User: The target is DNA-deoxyinosine glycosylase from Bacteria, and the binder is a nanobody.

Target sequence: MSNLKLAFPPIVNKNSRILILGTMPGEKSLKLQQYYGHAGNHFWKIIFTLFDQPFSKDYEIRKQLLLDNGIALWDVLKTCECKGSSDNNILNEEANDFQLFYNSYPEIKTVFFGSQKAEAFYSRYVLKSPNKSYYTLPSPSSANTWKTFEQKLADWKLIKHS
Starting nanobody: EVQLQESGGGLVQAGGSLRLSCAASGRTTRDLIMGWFRQAPGKEREFVAEINWSGNSKYYADSVKGRFTISRDNAKNTVYLQMNSLKPEDTAVYYCAAKDIFRDGASYWGQGTQVTVSS

Predicted starting complex, target first:
Amino acid sequence: MSNLKLAFPPIVNKNSRILILGTMPGEKSLKLQQYYGHAGNHFWKIIFTLFDQPFSKDYEIRKQLLLDNGIALWDVLKTCECKGSSDNNILNEEANDFQLFYNSYPEIKTVFFGSQKAEAFYSRYVLKSPNKSYYTLPSPSSANTWKTFEQKLADWKLIKHS
Amino acid sequence: EVQLQESGGGLVQAGGSLRLSCAASGRTTRDLIMGWFRQAPGKEREFVAEINWSGNSKYYADSVKGRFTISRDNAKNTVYLQMNSLKPEDTAVYYCAAKDIFRDGASYWGQGTQVTVSS
């Protein structure tokens, strides 16, 4: 039986200059209603370390740290279905309306995909603009076993230089 | 399933260069991130470099930045590691690796090729 997933609203304000895109929330994130809610995911540890702030599990502090540094956070997919076992592919996906989003937040000039999967889905549904810069970062998930936390941190430093 | 075959290893003097190749077969590599790892005697296997299918996303370990270049030829299903300014500490077995961007946790490994850098 397929499970319908609905993505979250973006974390964003009028001062956001950088957009970070995941694919779709994972199961733990959906249960918590929080971006990157799984404790094994390095995303928040990377963000707090890059901006030299004490690590916090408080989601309101997490959101404010992104916003204070001009960073918006969203996902490529608005809805999708999962089928079957742990080998599930994303099915019947629908992307978010990025044209409407960028019109609402015109200061966003740089887009970081948090994984190759996110970039792949984005490119399938959204024409990239010559007026924006696009980068694909290695996944911060613990399922990305190719790299240590320190190596992921080094790769993610790119968001500070944009 | 994908099969990975490395070649191009050997003995080289410090300051020299080598180019490693990794031929992939068994499936299309379009959805694969390809990369290189190495393992020196008595050490854990470590990440060296990775590249996505289009080649527009490349990442390197700090220890090799500026000396090593990863590239791929998708028509040949082959990934390369150009290793310049080689040092004795680069001596290791080098492994080609691949992972599917759509399937979490799946990694494929080659058999490895020995690189030995003499001082």
């Amino acid at each position: 039986m397929s499970n319908l997933k609905l993505a979250f609203p973006p974390i964003v304000n009028k001062n956001s200059r950088i957009l970070i895109l995941g694919t779709m929330p994972g199961e733990k994130s959906l249960k918590l209603q929080q971006y990157y809610g799984h404790a094994g995911n390095h995303f928040w540890k990377i963000i707090f370390t890059l901006f030299d702030q004490p690590f916090s599990k408080d989601y309101e502090i997490r959101k404010q740290l992104l916003l204070d540094n001009g960073i918006a956070l969203w996902d490529v997919l608005k809805t999708c279905e999962c089928k079957g076992s742990s080998d599930n592919n994303i099915l019947n996906e629908e992307a978010n309306d990025f044209q409407l989003f960028y019109n609402s937040y015109p200061e966003i000039k740089t887009v970081f995909f948090g994984s190759q999967k996110a970039e792949a889905f984005y490119s399938r549904y959204v024409l990239k603009s010559p007026n924006k810069s696009y980068y694909t970062l290695p996944s911060p998930s613990s399922a990305n076993t190719w790299k240590t936390f320190e190596q992921k941190l080094a790769d993610w430093k790119l968001i500070k230089h944009s | 399933e994908v099969q990975l075959q490395e070649s191009g290893g050997g003995l080289v003097q410090a300051g020299g260069s080598l180019r490693l190749s990794c031929a992939a077969s068994g499936r299309t590599t379009r959805d694969l991130i390809m990369g290189w790892f190495r393992q020196a005697p008595g050490k854990e296997r470590e990440f060296v470099a990775e590249i996505n299918w289009s080649g527009n996303s490349k990442y390197y370990a700090d220890s090799v930045k500026g000396r090593f270049t990863i590239s791929r030829d998708n028509a040949k299903n082959t990934v390369y590691l150009q290793m310049n300014s080689l040092k004795p500490e680069d001596t290791a077995v080098y492994y080609c690796a691949a992972k599917d961007i759509f399937r979490d946790g799946a990694s494929y490994w080659g058999q490895g090729t020995q690189v030995t850098v003499s001082s």

Expert: All the structures, contacts and binding effects discussed here are computed predictions; none has been measured.

User: Take the starting design as the parent. What does F102Y, in CDR3, do?

Expert: With F102Y, predicted affinity rises, so this design becomes the parent. Phe102 packs on the target's Lys117, Ala120 and Phe121. Tyr102 keeps all of that and adds a hydrogen bond to the target's Arg124. A likely reason is that tyrosine keeps the aromatic ring while its hydroxyl gives the polar arginine a partner.

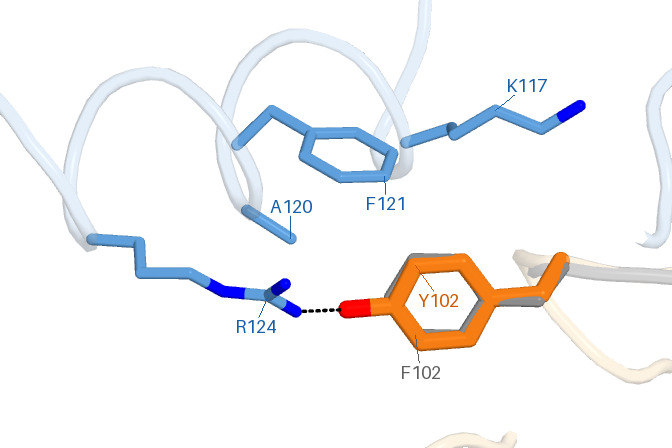
Close-up of F102Y, with the old side chain in gray, the new one in orange and target residues Lys117, Ala120, Phe121 and Arg124 in blue. Only one of the repeated predictions is pictured each time, with dashes for its possible hydrogen bonds; the description keeps to bonds found in a majority of the models.

User: Next is S57Y, in CDR2. How does replacing that small serine with tyrosine fare?

Expert: S57Y comes out ahead of the parent in the prediction and is carried forward. Ser57 makes a hydrogen bond to the backbone of the target's Thr136. Tyr57 gives that up and packs on the target's Gln116, Thr136 and Pro138 instead. Elsewhere, the backbone of Tyr102 gains a hydrogen bond to target Lys117, while Glu50 now lies close to target Asp155, a like charge. The broader contact of the large aromatic side chain probably outweighs the lost hydrogen bond.

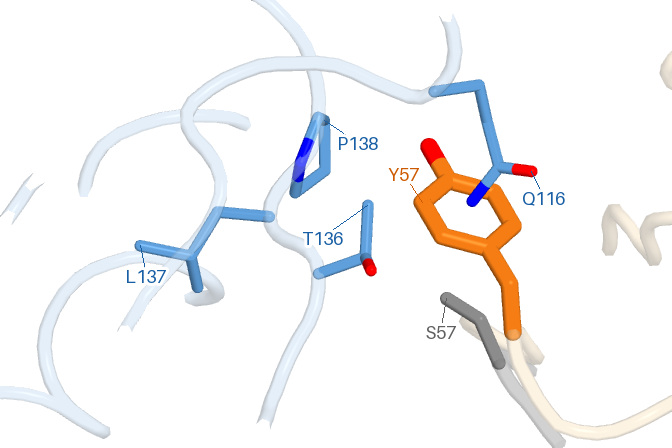
Close-up of S57Y beside target residues Gln116, Thr136 and Pro138.

User: What about G105R, which puts a long, charged side chain in CDR3?

Expert: G105R leaves predicted affinity about where it was, so the parent stays. Gly105 has no steady contact with the target. Arg105 hydrogen-bonds to the target's Ser142 and packs on its Ala143, but the hydrogen bond from Tyr102's backbone to target Lys117 disappears. The gain and the loss may roughly cancel.

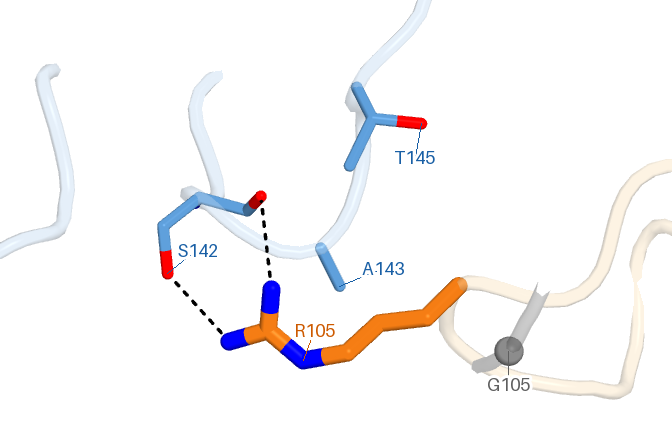
Close-up of G105R beside target residues Ser142 and Ala143.

User: Now three substitutions together: M34T in CDR1, Y57N in CDR2 and Y102F in CDR3.

Expert: This design falls far behind the parent in the prediction and is dropped. Residue 34 only grazes the target's Trp146, before and after. Asn57 hydrogen-bonds to target Gln116, Glu119 and Thr136 but no longer reaches Pro138. Phe102 still packs on Ala120 and Phe121, without Tyr102's hydrogen bonds to Lys117 and Arg124. Glu50 also loses its salt bridge with target Lys147. Lost polar pairing may contribute, but this design alone can't divide the blame among the three.

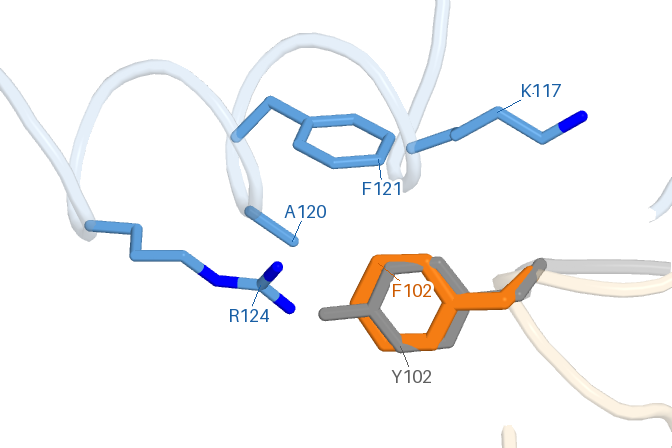
Close-up of Y102F, one of the three substitutions, beside target residues Lys117, Ala120, Phe121 and Arg124.

User: D104E keeps the charge in CDR3 and lengthens the side chain. Does that matter?

Expert: Hardly: D104E is predicted to bind about as well as the parent, which stays in place. Asp104 packs on the target's Ala143. Glu104 does the same, and its backbone adds a hydrogen bond to target Asn88. The substitution is conservative, which fits the flat result.

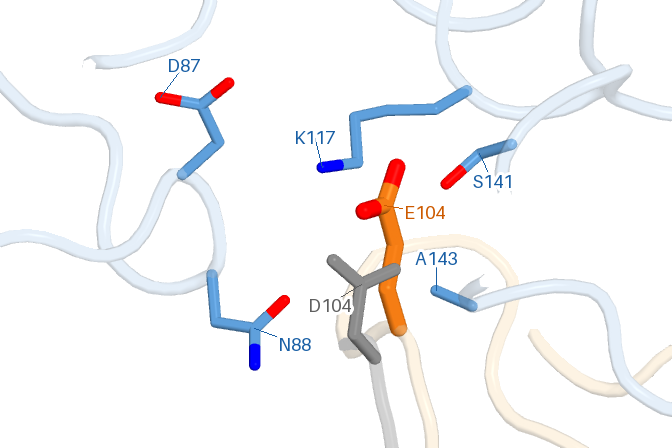
Close-up of D104E beside target residues Asn88 and Ala143.

User: And E50Q and N52Y in CDR2, combined with K99Y in CDR3?

Expert: Together they are expected to reduce affinity severely, so the parent is kept. In the parent, Glu50 packs on the target's Trp146 and forms a salt bridge with Lys147. Asn52 packs on and hydrogen-bonds to Gln116, and Lys99 packs on Trp146 and hydrogen-bonds to Asn144. The model doesn't place the new design reliably, so its contacts can't be read. Glutamine has no charge to pair with Lys147, which may hurt, but the three effects are not separated.

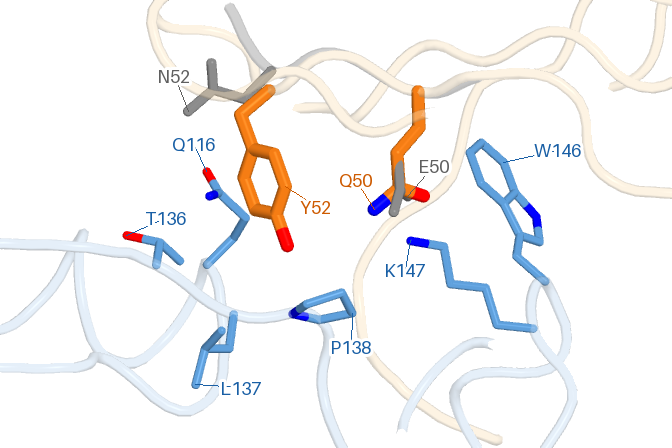
Close-up of E50Q and N52Y, laid onto the parent's pose, beside target residues Gln116, Trp146 and Lys147.

User: Back to position 102 in CDR3: what does Y102L do by itself?

Expert: Y102L is predicted to destabilize the complex strongly, and the parent remains. Tyr102 packs on the target's Ala120 and Phe121, and hydrogen-bonds to Arg124 through its side chain and to Lys117 through its backbone. No trustworthy pose emerges for Leu102. Leucine is hydrophobic but has neither an aromatic ring nor a hydroxyl, and the missing ring may matter most, since phenylalanine served in the starting design.

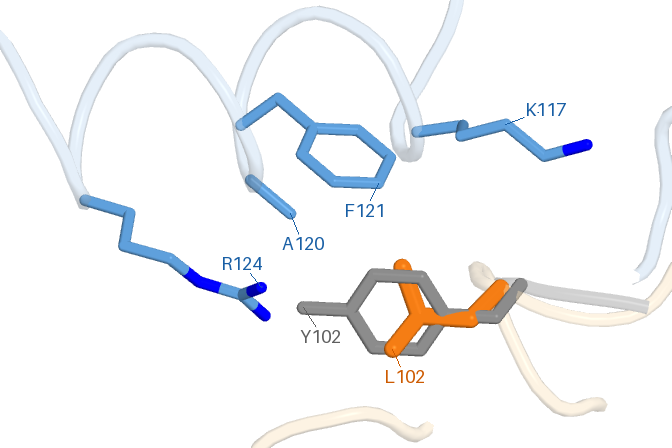
Close-up of Y102L beside target residues Lys117, Ala120, Phe121 and Arg124.

User: Suppose Y57N, in CDR2, is made alone.

Expert: Predicted affinity falls steeply with Y57N alone, so the parent stands. Tyr57 packs on target Gln116, Thr136 and Pro138. Asn57 keeps the first two, loses Pro138, and hydrogen-bonds to Gln116, Glu119 and Thr136. Meanwhile, Glu50 loses its salt bridge with Lys147 and Asn52 its hydrogen bond to Gln116. Asparagine's new polar contacts seem not to repay the lost aromatic surface and the disturbed neighbors. This substitution is therefore enough to cause a large drop without M34T or Y102F.

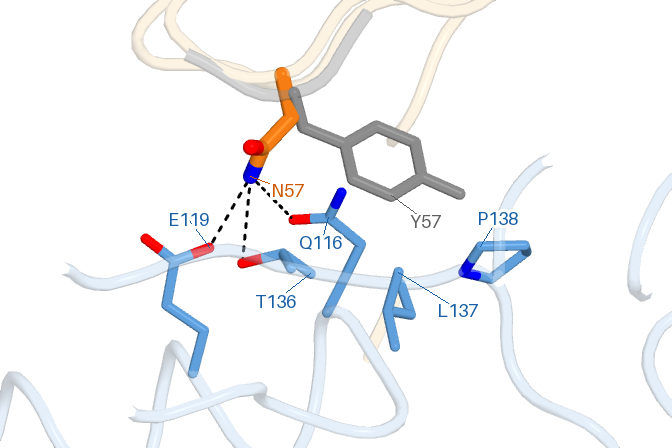
Close-up of Y57N beside target residues Gln116, Glu119, Thr136 and Pro138.

User: Try another trio: I33M in CDR1, with N56D and Y59S in CDR2.

Expert: The trio is expected to enhance affinity, and it becomes the new parent. Met33 packs on the target's Gln116 and Trp146, just as Ile33 does. Neither Asn56 nor Asp56 holds a steady contact. Tyr59 packs on Pro138 and Asp155 and hydrogen-bonds to the backbone of Thr136; Ser59 instead hydrogen-bonds to Lys147 and Asp155. Phe47 also gains packing on target Gln151, Tyr57 loses Pro138, and Glu50 is no longer close to Asp155. Relief of that like-charge contact may help, but the gain belongs to the trio, not to any one member.

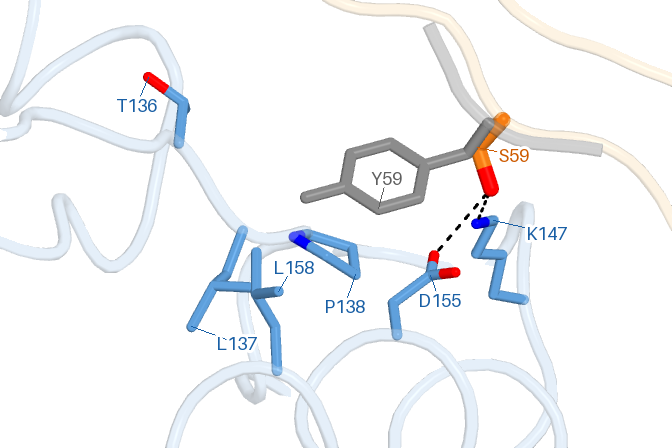
Close-up of Y59S, one of the three substitutions, beside target residues Thr136, Pro138, Lys147 and Asp155.

User: On this new parent, what does I101W do in CDR3?

Expert: I101W comes out far behind in the prediction and is not kept. Ile101 packs on the target's Gln116. Trp101 covers more, touching Gln116, Lys117 and Ala120, yet Tyr102 loses its own packing on Ala120. The bulky tryptophan probably crowds its neighbor out.

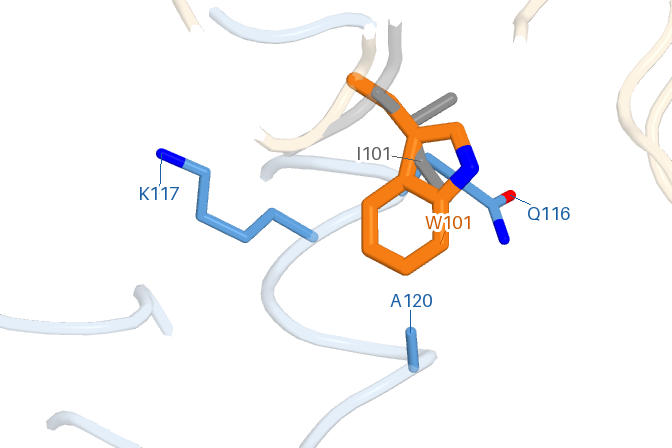
Close-up of I101W beside target residues Gln116, Lys117 and Ala120.

User: R103K, also in CDR3, swaps one positive side chain for another. What happens?

Expert: There is no real change in predicted affinity with R103K, and the parent is retained. Arg103 makes only slight contact with the target's Asn89. Lys103 hydrogen-bonds to Asn89 and packs on Asn88. The unchanged charge fits the flat result, though the contacts don't explain why the additions bring no benefit.

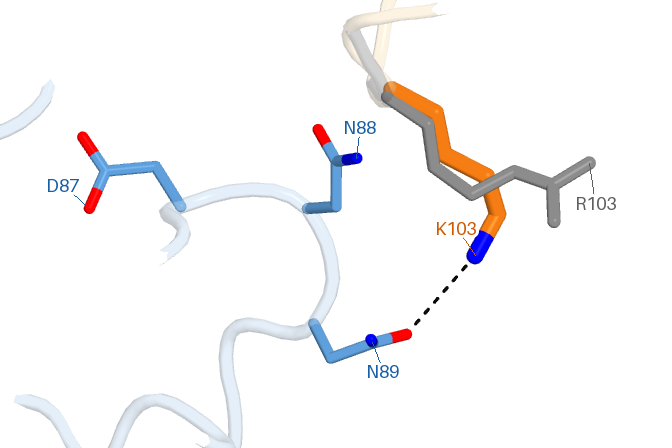
Close-up of R103K beside target residues Asn88 and Asn89.

User: What if three larger hydrophobic side chains go in at once: G35V in CDR1, E50F in CDR2 and A97F in CDR3?

Expert: The set is predicted to destabilize the complex badly, so the parent holds. Gly35 lightly touches the target's Trp146, Ala97 packs on it, and Glu50 both packs on it and pairs with Lys147. The new design has no dependable pose. Added bulk around Trp146 and the loss of Glu50's charge are both plausible causes, but they can't be told apart here.

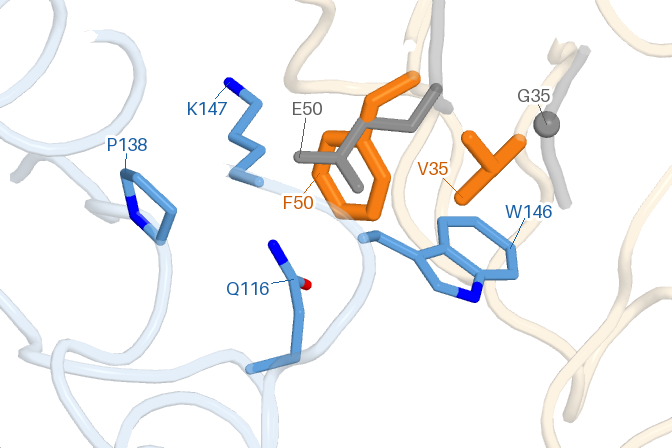
Close-up of G35V and E50F, laid onto the parent's pose, beside target residues Trp146 and Lys147.

User: And S59W in CDR2 with A97L and I101Q in CDR3?

Expert: This combination also sends predicted affinity down sharply, and the parent is unchanged. Ser59 hydrogen-bonds to target Lys147 and Asp155, Ala97 packs on Trp146, and Ile101 packs on Gln116. The model gives no clear placement for the replacements. Two side chains grow and one turns polar, so a poorer fit is likely, but no single culprit can be named.

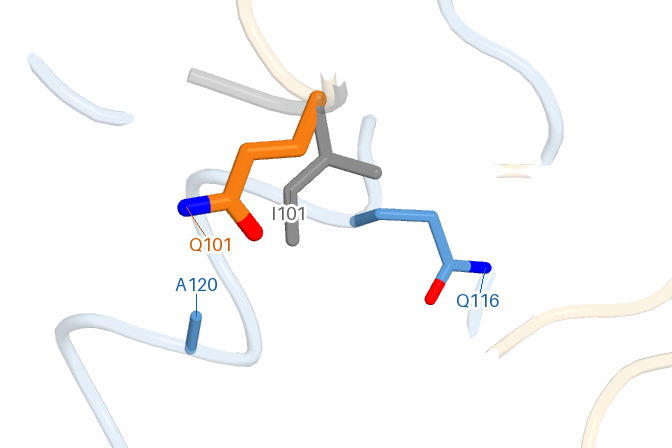
Close-up of I101Q, one of the three substitutions, laid onto the parent's pose beside target residues Gln116 and Ala120.

User: Position 102 again: how does Y102K compare?

Expert: Y102K is expected to reduce affinity, though less drastically than Y102L, and the parent stays. Lys102 keeps the backbone hydrogen bond to target Lys117 but loses the packing on Ala120 and Phe121. Its positive charge also sits close to the target's Arg124, where Tyr102 has a hydrogen bond. Phe47 loses its packing on Gln151 too. Like-charge repulsion and the missing ring together offer a sensible reason.

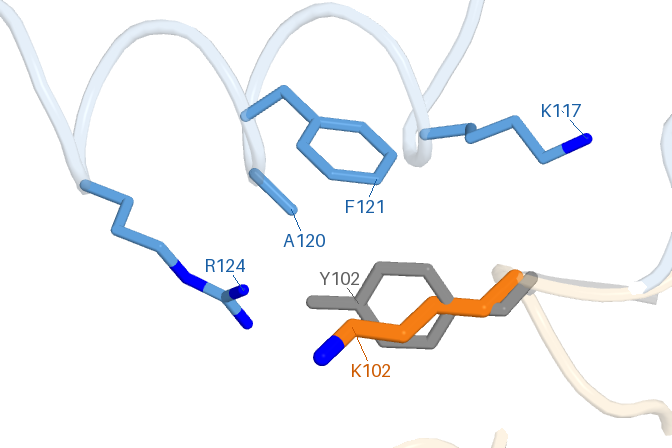
Close-up of Y102K beside target residues Lys117, Ala120, Phe121 and Arg124.

User: What about G35N in CDR1, Y57H in CDR2 and S107L in CDR3, made together?

Expert: The result is far behind the parent in the prediction, so the parent is kept. There, Gly35 barely meets the target's Trp146, Tyr57 packs on Gln116 and Thr136, and Ser107 hydrogen-bonds to Trp146. The new pose is too uncertain to interpret. Leucine can't replace Ser107's side-chain hydrogen bonding, which may contribute, but the three remain entangled.

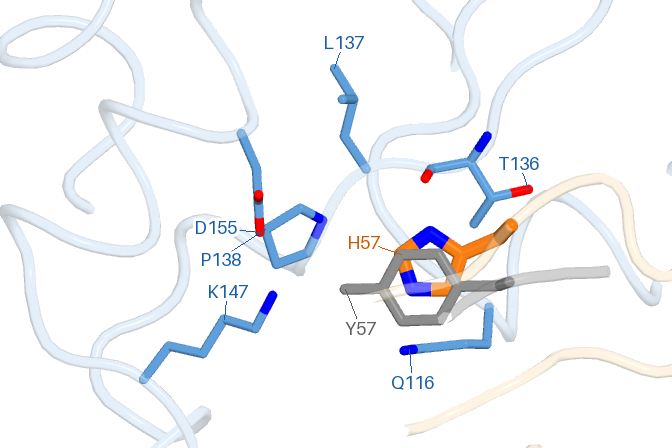
Close-up of Y57H, one of the three substitutions, beside target residues Gln116 and Thr136.

User: Which design is best overall, and what does this target want from a binder?

Expert: The best is the parent left standing, which carries F102Y, S57Y, I33M, N56D and Y59S. It is predicted to bind far better than the starting design.

Final nanobody: EVQLQESGGGLVQAGGSLRLSCAASGRTTRDLMMGWFRQAPGKEREFVAEINWSGDYKSYADSVKGRFTISRDNAKNTVYLQMNSLKPEDTAVYYCAAKDIYRDGASYWGQGTQVTVSS

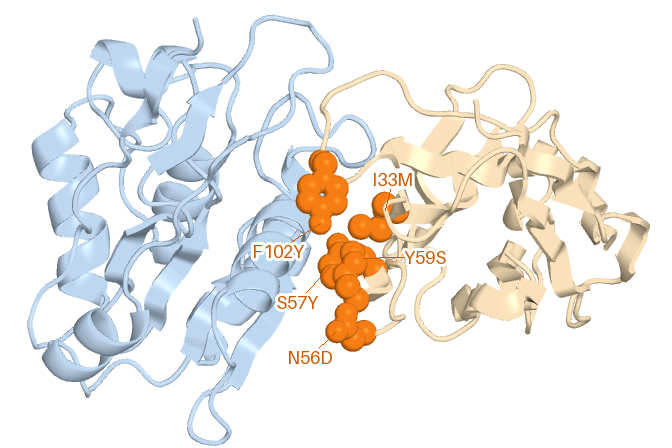
The whole final complex, with the target in pale blue, the binder in pale orange and the side chains that differ from the start as orange spheres.

The predictions favor an aromatic residue at binder position 102, set against the target's Ala120 and Phe121. Tyrosine does better than phenylalanine there, apparently by also reaching Arg124; leucine and lysine both lose ground. At position 57 they favor tyrosine, which packs on Gln116 and Thr136. Serine is weaker, and asparagine is much weaker despite its extra hydrogen bonds. At position 101, isoleucine suits Gln116, while tryptophan appears too large.

Other advice is less certain because the substitutions came in groups. It looks prudent to keep Glu50 opposite the target's Lys147, small residues at 35 and 97 near Trp146, and the polar contacts of Asn52, Lys99 and Ser107. Met33 and Ser59 belong to a successful trio, but their separate contributions are unknown.

Positions 103, 104 and 105 tolerate the changes tried, with little predicted gain. The broader lesson is to avoid judging a substitution by its new contacts alone: Y57N and I101W both add some, yet disturb neighboring residues and are predicted to bind much less well.